A lone phenylalanine, set in a loop beside helices bearing leucines, glutamines and acidic side chains, marks this site on a bacterial HPr domain-containing protein. The binder is a nanobody, numbered sequentially along its chain, as is the target. All the complexes are models, and every binding outcome is predicted from them rather than measured.

Target: MKVTIRNRLGLHARAAGKLRNLAEQFQSQITVVSGHTTVNAKSVLGLMALEASQGTQLMLRAEGPDSEQALQALADLIEQRFGESE

Starting nanobody: QVQLQESGGGLVQPGGSLRLSCAASGFALSDYAMSWVRQAPGEGREWVSSIPEKWDFRFYAKSVKGRFTIARDNVKNTLYLLMDSLKSDDTAVYYCAKSTGKYAGDIDSWGQGTQVTVSS

The predicted pose of the binder on its target:
Amino acid sequence: MKVTIRNRLGLHARAAGKLRNLAEQFQSQITVVSGHTTVNAKSVLGLMALEASQGTQLMLRAEGPDSEQALQALADLIEQRFGESE
Amino acid sequence: QVQLQESGGGLVQPGGSLRLSCAASGFALSDYAMSWVRQAPGEGREWVSSIPEKWDFRFYAKSVKGRFTIARDNVKNTLYLLMDSLKSDDTAVYYCAKSTGKYAGDIDSWGQGTQVTVSS
């Protein structure tokens, strides 16, 4: 599933923390791909290592019994700018 | 004693709106991921929407995104599904579902369901 970072500050520590916390609620294994880099969505340090700024396109992948719910939840969080006003 | 009681279903015309309610007892809604799941005649259960524990974040199946809104009222301990722009494909029994704990997809309790019928 392709998504685009929408918030002004990008995937900084607080946004990465929210994404990891949401990913932790799913049994599925979840990864985030940026170019040639693949990281675990359940790792804040991994997510921050992507250095994904506003406008960066990412690929979300999930495998497991709740993979559909996981992908939609993470996509919706990113689409809502991690709850940031900008 | 965990109990979930759905209400608010009914017959509505295409394009119409309904608000479903799920009154919960025996637990606090905020302590668990909560979901709406529906089952059309002759089909399996289809996930509709969820809200995670302790967090007022909401997420939706692609088929209902932009038309349905899940909401949680912690004071009344009631989960809601606001359905707008209803289509015939939305006809189903709608169930409120409580997660087992850690994972939102692990359901341990269901309500009896409320029938939503969308017909011209």
């Amino acid at each position: 599933m392709k998504v685009t970072i929408r918030n002004r500050l990008g995937l900084h520590a607080r946004a990465a923390g929210k994404l990891r916390n949401l990913a932790e609620q799913f049994q599925s294994q979840i990864t985030v791909v940026s170019g040639h880099t693949t990281v675990n969505a359940k790792s804040v340090l991994g997510l921050m290592a992507l250095e994904a700024s506003q406008g960066t396109q990412l690929m979300l992948r999930a495998e497991g019994p709740d993979s559909e719910q996981a992908l939609q939840a993470l996509a919706d969080l990113i689409e809502q700018r991690f709850g940031e006003s900008e | 004693q965990v109990q979930l009681q759905e209400s608010g279903g009914g017959l509505v015309q295409p394009g119409g709106s309904l608000r479903l309610s799920c009154a919960a007892s025996g637990f606090a809604l905020s302590d668990y991921a909560m979901s709406w799941v529906r089952q059309a005649p002759g089909e399996g259960r289809e996930w509709v929407s969820s809200i995670p524990e302790k967090w007022d974040f909401r997420f939706y199946a692609k088929s209902v995104k932009g038309r349905f809104t899940i909401a949680r009222d912690n004071v009344k301990n009631t989960l809601y599904l606001l359905m707008d722009s209803l289509k015939s494909d939305d006809t189903a029994v709608y169930y409120c579902a409580k997660s087992t704990g850690k994972y939102a997809g692990d359901i341990d309790s269901w309500g009896q369901g409320t029938q939503v019928t969308v017909s011209s």

The first variant, p.Trp55Leu, shrinks a CDR2 side chain that rests on the target's Lys18, Leu22 and Leu77. Binding is predicted to worsen. No reliable pose emerges, which suggests that the loop, as it stands, needs the broad indole.

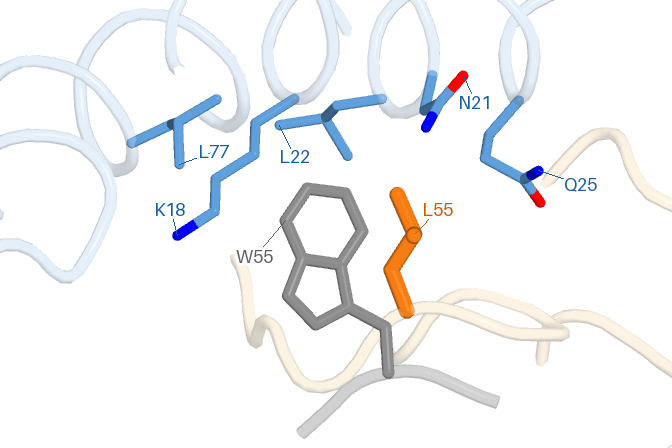
The p.Trp55Leu replacement, old side chain gray and new orange, with target Lys18, Asn21, Leu22, Gln25 and Leu77 in blue. Here and below, any dashes link polar atoms that lie close in one sampled model; the discussion ignores those that don't recur across predictions.

Also in CDR2, p.Phe57Ile replaces a ring lying across target Leu22, Ala73, Asp76 and Leu77. When it is applied, contact with the target should weaken. The complex cannot be placed with confidence; a short, branched side chain probably cannot span this largely nonpolar patch.

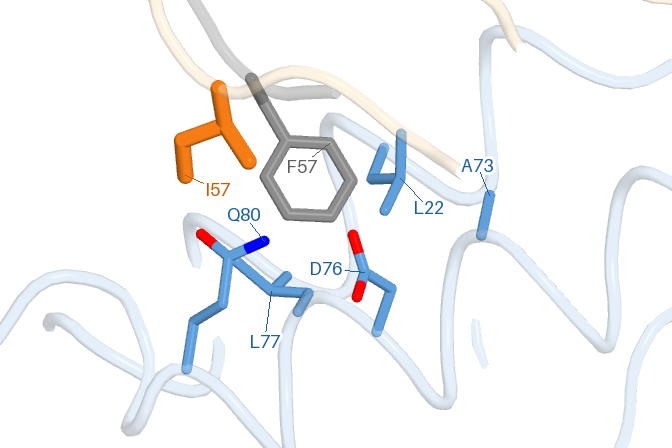
The p.Phe57Ile replacement beside target Leu22, Ala73, Asp76 and Leu77.

Next door, p.Arg58Ser removes a long, positive side chain that only grazes target Asp76 and Gln80. Predicted affinity is gained, and this becomes the best design so far. Serine is just as peripheral, but the binder's Phe57 now reaches target Gln80, so shedding bulk may let that ring settle.

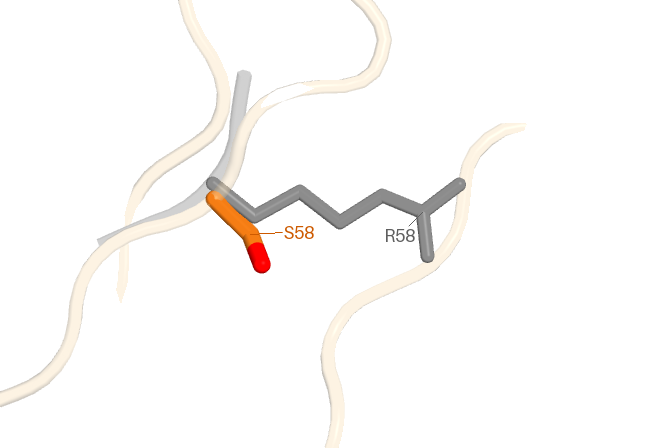
The p.Arg58Ser replacement in CDR2.

With Ser58 carried forward, p.Ser50Met enlarges a CDR2 residue that brushes target Gln69. Modeled binding worsens sharply. There is no dependable pose to inspect, though methionine may simply find too little room.

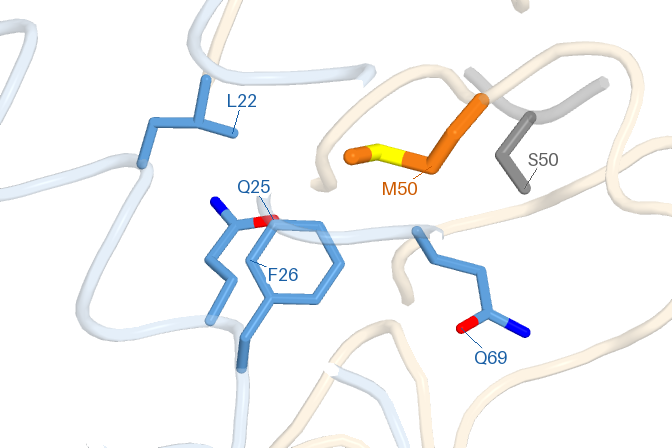
The p.Ser50Met replacement near target Leu22, Gln25, Phe26 and Gln69.

The p.Ser58Asp variant puts an acid where serine skims target Asp76 and Gln80. With this change, contact should weaken greatly. The model finds no convincing arrangement, and repulsion from the target's Asp76 is a plausible cause.

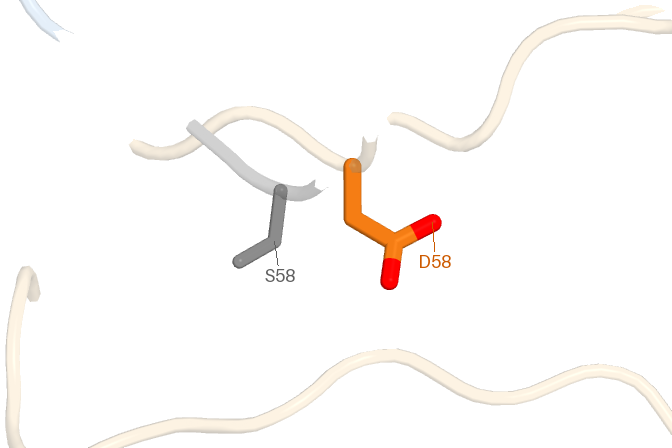
The p.Ser58Asp replacement in CDR2.

The p.Phe59Leu variant replaces a CDR2 ring seated against target Phe26, Ala73 and Asp76. Much of the predicted affinity is lost. The pose becomes uncertain, perhaps because leucine keeps the hydrophobic character but lacks the flat face that suits this spot.

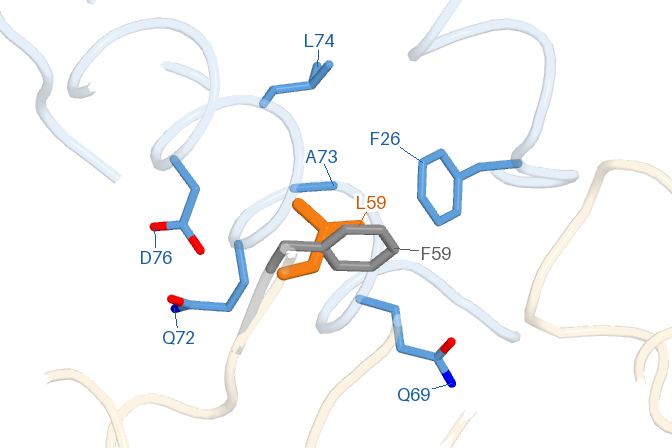
The p.Phe59Leu variant laid onto the earlier pose, with target Phe26, Ala73 and Asp76.

Now p.Trp55Leu is tried alongside Ser58, where the tryptophan leans only on target Leu22. Binding is expected to worsen. Leucine keeps that contact, and the binder's Tyr103 adds one with target Gln25, so the contacts do not explain the loss.

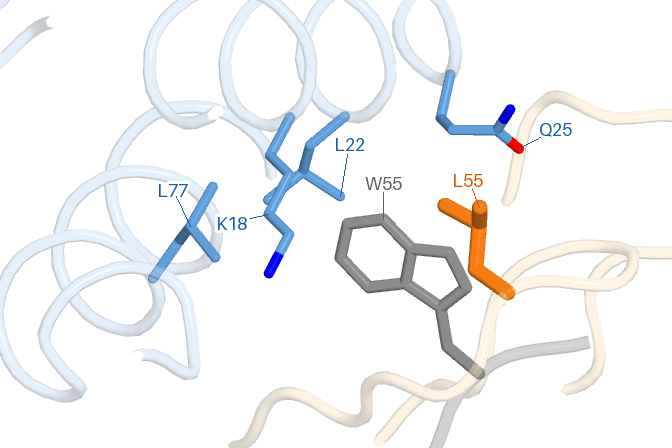
The p.Trp55Leu replacement with target Lys18, Leu22, Gln25 and Leu77.

In p.Pro52Ile, the residue replaced is a CDR2 proline that scarcely reaches target Leu22 and Gln25. Contact should strengthen greatly, making this the best design so far. Ile52 packs against target Gln25, the binder's Trp47 picks up target Glu68, and its Phe57 trades target Gln80 for Ala73. The larger nonpolar side chain probably fills a gap, and losing proline may also let the loop adjust.

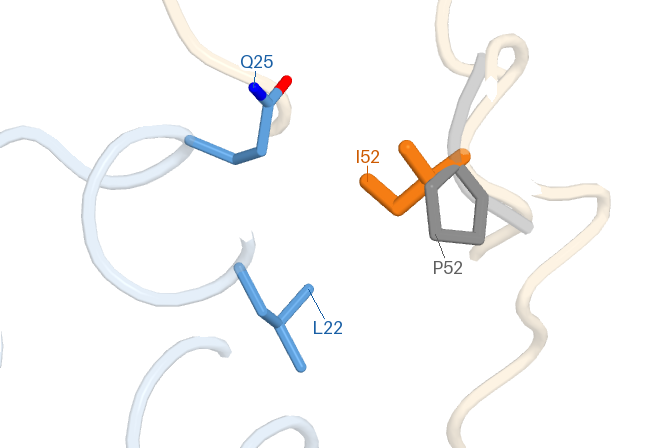
The p.Pro52Ile replacement facing target Leu22 and Gln25.

On the design carrying Ile52 and Ser58, p.Phe57Leu removes the ring covering target Leu22, Ala73, Asp76 and Leu77. Computed affinity falls as a result. Leucine keeps all of these but Leu77. Although the binder's Ala104 gains target Phe26, its Ile52 leaves target Gln25 and its Tyr60 backbone loses a hydrogen bond to target Asp76. The ring seems to position its neighbors as well as cover the patch.

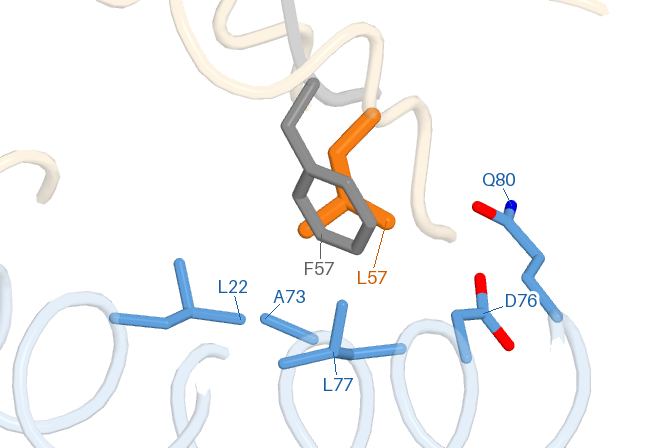
The p.Phe57Leu replacement against target Leu22, Ala73, Asp76 and Leu77.

Over in CDR3, p.Tyr103Ser trims a side chain lying along target Gln25, Phe26 and Gln27. Predicted binding is far worse. Serine still touches Gln27 and hydrogen-bonds to the target's Asp66 and Gln25 backbone, while the binder's Asp106 bonds to target Gln27. These polar links, which must compete with water, apparently cannot repay the lost aromatic packing.

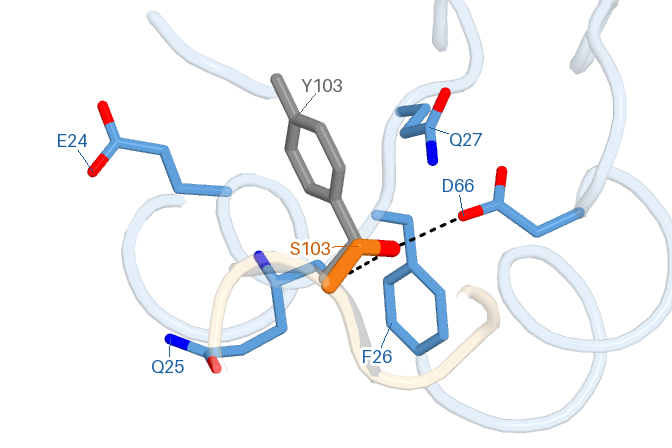
The p.Tyr103Ser replacement with target Gln25, Phe26, Gln27 and Asp66.

The p.Ile52Asn variant puts a polar residue of similar size where isoleucine presses on target Gln25. Once it is made, contact should weaken severely. No trustworthy pose results, suggesting that nonpolar character matters here.

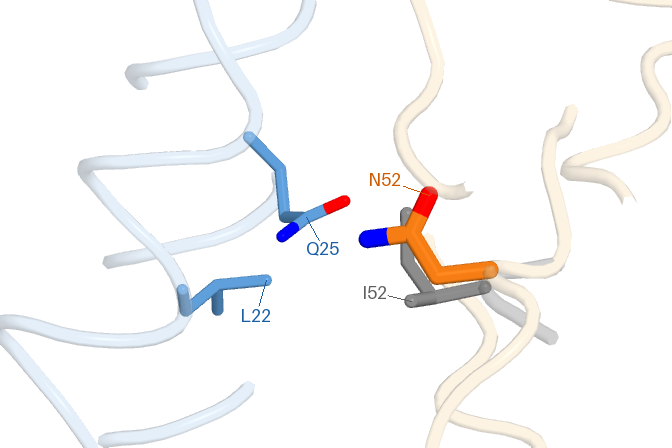
The p.Ile52Asn variant laid onto the earlier pose, with target Leu22 and Gln25.

With p.Ile52Ser, the same isoleucine against target Gln25 gives way to a small hydroxyl side chain. Predicted affinity drops steeply. The pose is again unresolved. Since neither serine nor asparagine will do, isoleucine's advantage probably goes beyond merely removing proline.

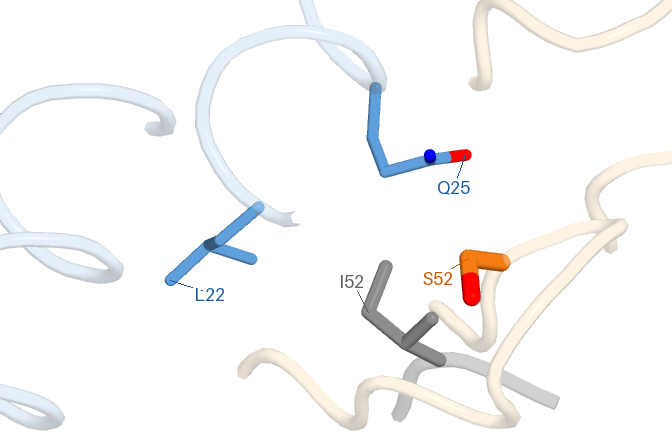
The p.Ile52Ser replacement near target Leu22 and Gln25.

The p.Phe57Met variant offers a flexible chain in place of the ring on target Leu22, Ala73, Asp76 and Leu77. Binding is computed to worsen greatly. The model settles on no clear complex. With isoleucine, leucine and methionine all falling short, the patch appears to need the ring's shape.

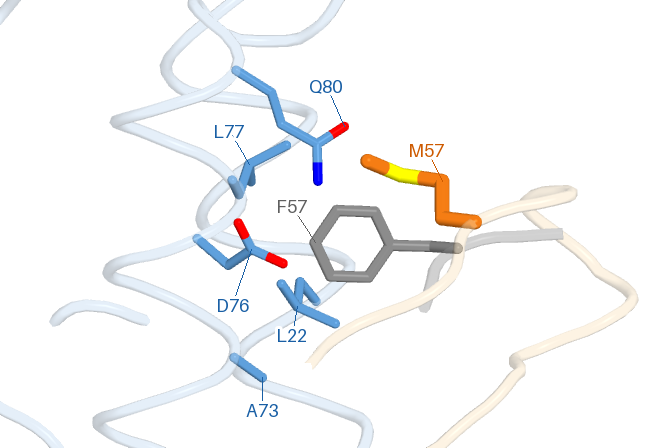
The p.Phe57Met replacement beside target Leu22, Ala73, Asp76 and Leu77.

In CDR3, p.Ala104Phe enlarges a residue whose backbone hydrogen-bonds to the backbone of target Gln25. When it is applied, contact should weaken markedly. The new ring meets target Phe26, but the backbone bond disappears and the binder's Trp47 loses target Glu68. The added bulk likely holds the main chains apart.

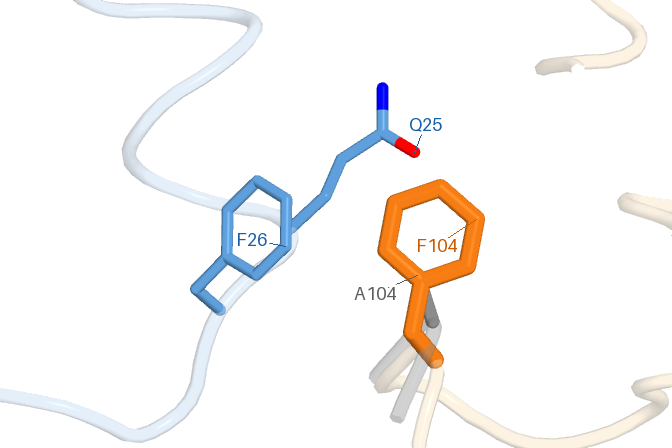
The p.Ala104Phe replacement by target Gln25 and Phe26.

With Ile52 and Ser58 both present, p.Trp55Leu replaces a tryptophan that now sits on target Asn21 and Leu22. Predicted affinity is gained, and this becomes the best design so far. Leucine keeps both partners and adds target Gln25. Only Ile52 distinguishes this background from the previous test of the same replacement, so it probably seats the loop where leucine fits better than tryptophan.

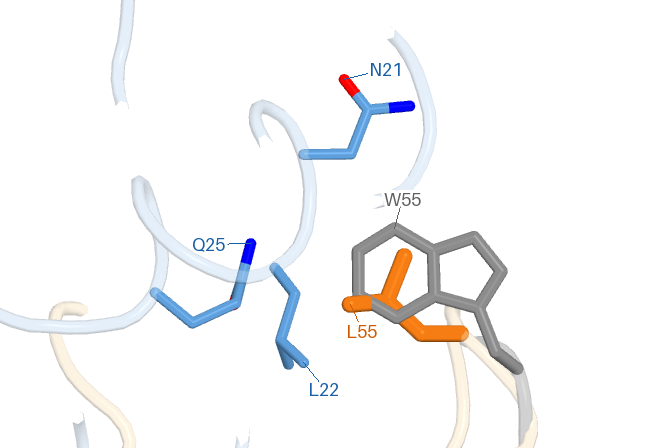
The p.Trp55Leu replacement with target Asn21, Leu22 and Gln25.

With Leu55 retained, p.Lys54Ser shortens a CDR2 lysine in glancing contact with target Gln25. Predicted binding holds about level, and the replacement is not kept. Serine is equally marginal, and the binder's Lys65 stops packing against target Asp76 at no evident cost.

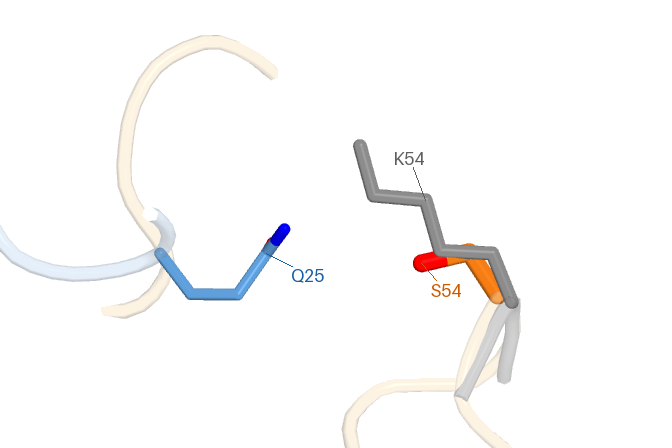
The p.Lys54Ser replacement near target Gln25.

The p.Lys102Gly variant removes a CDR3 side chain with no consistent partner on the target. Contact should persist essentially unchanged, so the lysine stays. Glycine finds no steady partner either, as befits a position outside the interface.

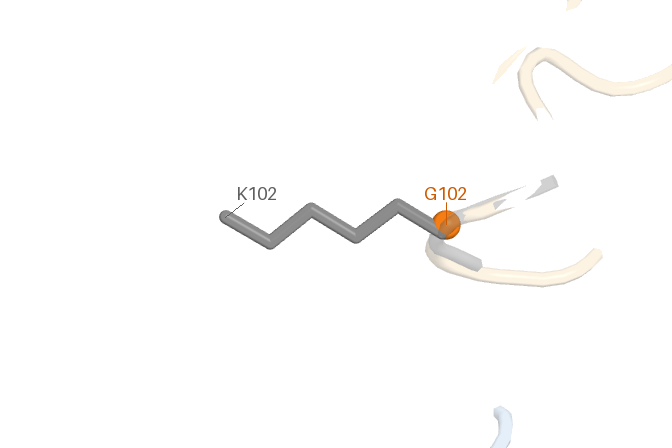
The p.Lys102Gly replacement in CDR3.

The p.Phe59Trp variant widens the CDR2 ring nestled among target Phe26, Gln69, Ala73 and Asp76. A great deal of computed affinity is lost. Tryptophan keeps Phe26, Ala73 and Asp76, adds target Gln72 and hydrogen-bonds to the Gln69 backbone, while the binder's Lys65 loses its packing against Asp76. These contacts hardly explain so large a loss, though the indole may be too big to sit comfortably.

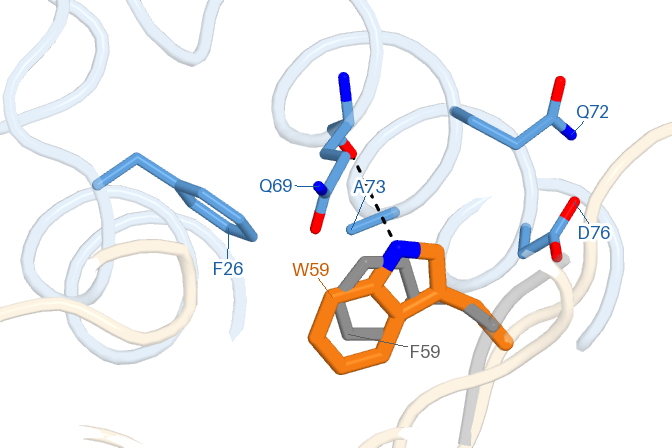
The p.Phe59Trp replacement among target Phe26, Gln69, Gln72, Ala73 and Asp76.

The best design overall is p.Pro52Ile + p.Trp55Leu + p.Arg58Ser, which has a confidently modeled interface and is predicted to bind far better than the start.

Final nanobody: QVQLQESGGGLVQPGGSLRLSCAASGFALSDYAMSWVRQAPGEGREWVSSIIEKLDFSFYAKSVKGRFTIARDNVKNTLYLLMDSLKSDDTAVYYCAKSTGKYAGDIDSWGQGTQVTVSS

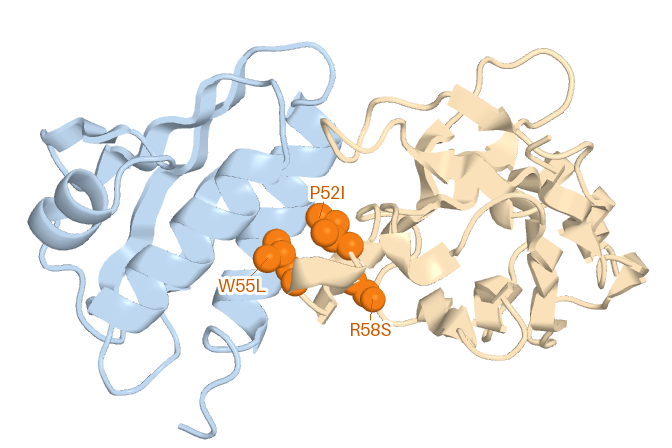
The whole final complex, target pale blue and binder pale orange, with side chains that differ from the start as orange spheres.

Against this target, the predictions favor an aromatic core in the binder: Phe57 across target Leu22, Ala73, Asp76 and Leu77, Phe59 against target Phe26 and the adjacent helix, and Tyr103 along target Gln25 to Gln27. Around it, they favor nonpolar isoleucine at binder position 52, leucine at 55 provided that isoleucine is present, and small, neutral serine at 58. Binder positions 50 and 104 do better small, the latter preserving its backbone bond to target Gln25. The framework adds contacts that no variant tests directly: Trp47 against target Gln69 and Gln72, the Tyr60 backbone bonded to target Asp76, and Lys65 in salt bridges with target Asp76 and Glu79.

The binder's lysines at 54 and 102 appear dispensable. The predictions disfavor an acid at 58, polar residues at 52, nonaromatic substitutes for the core rings and a larger ring at 59, even where the replacement brings new hydrogen bonds.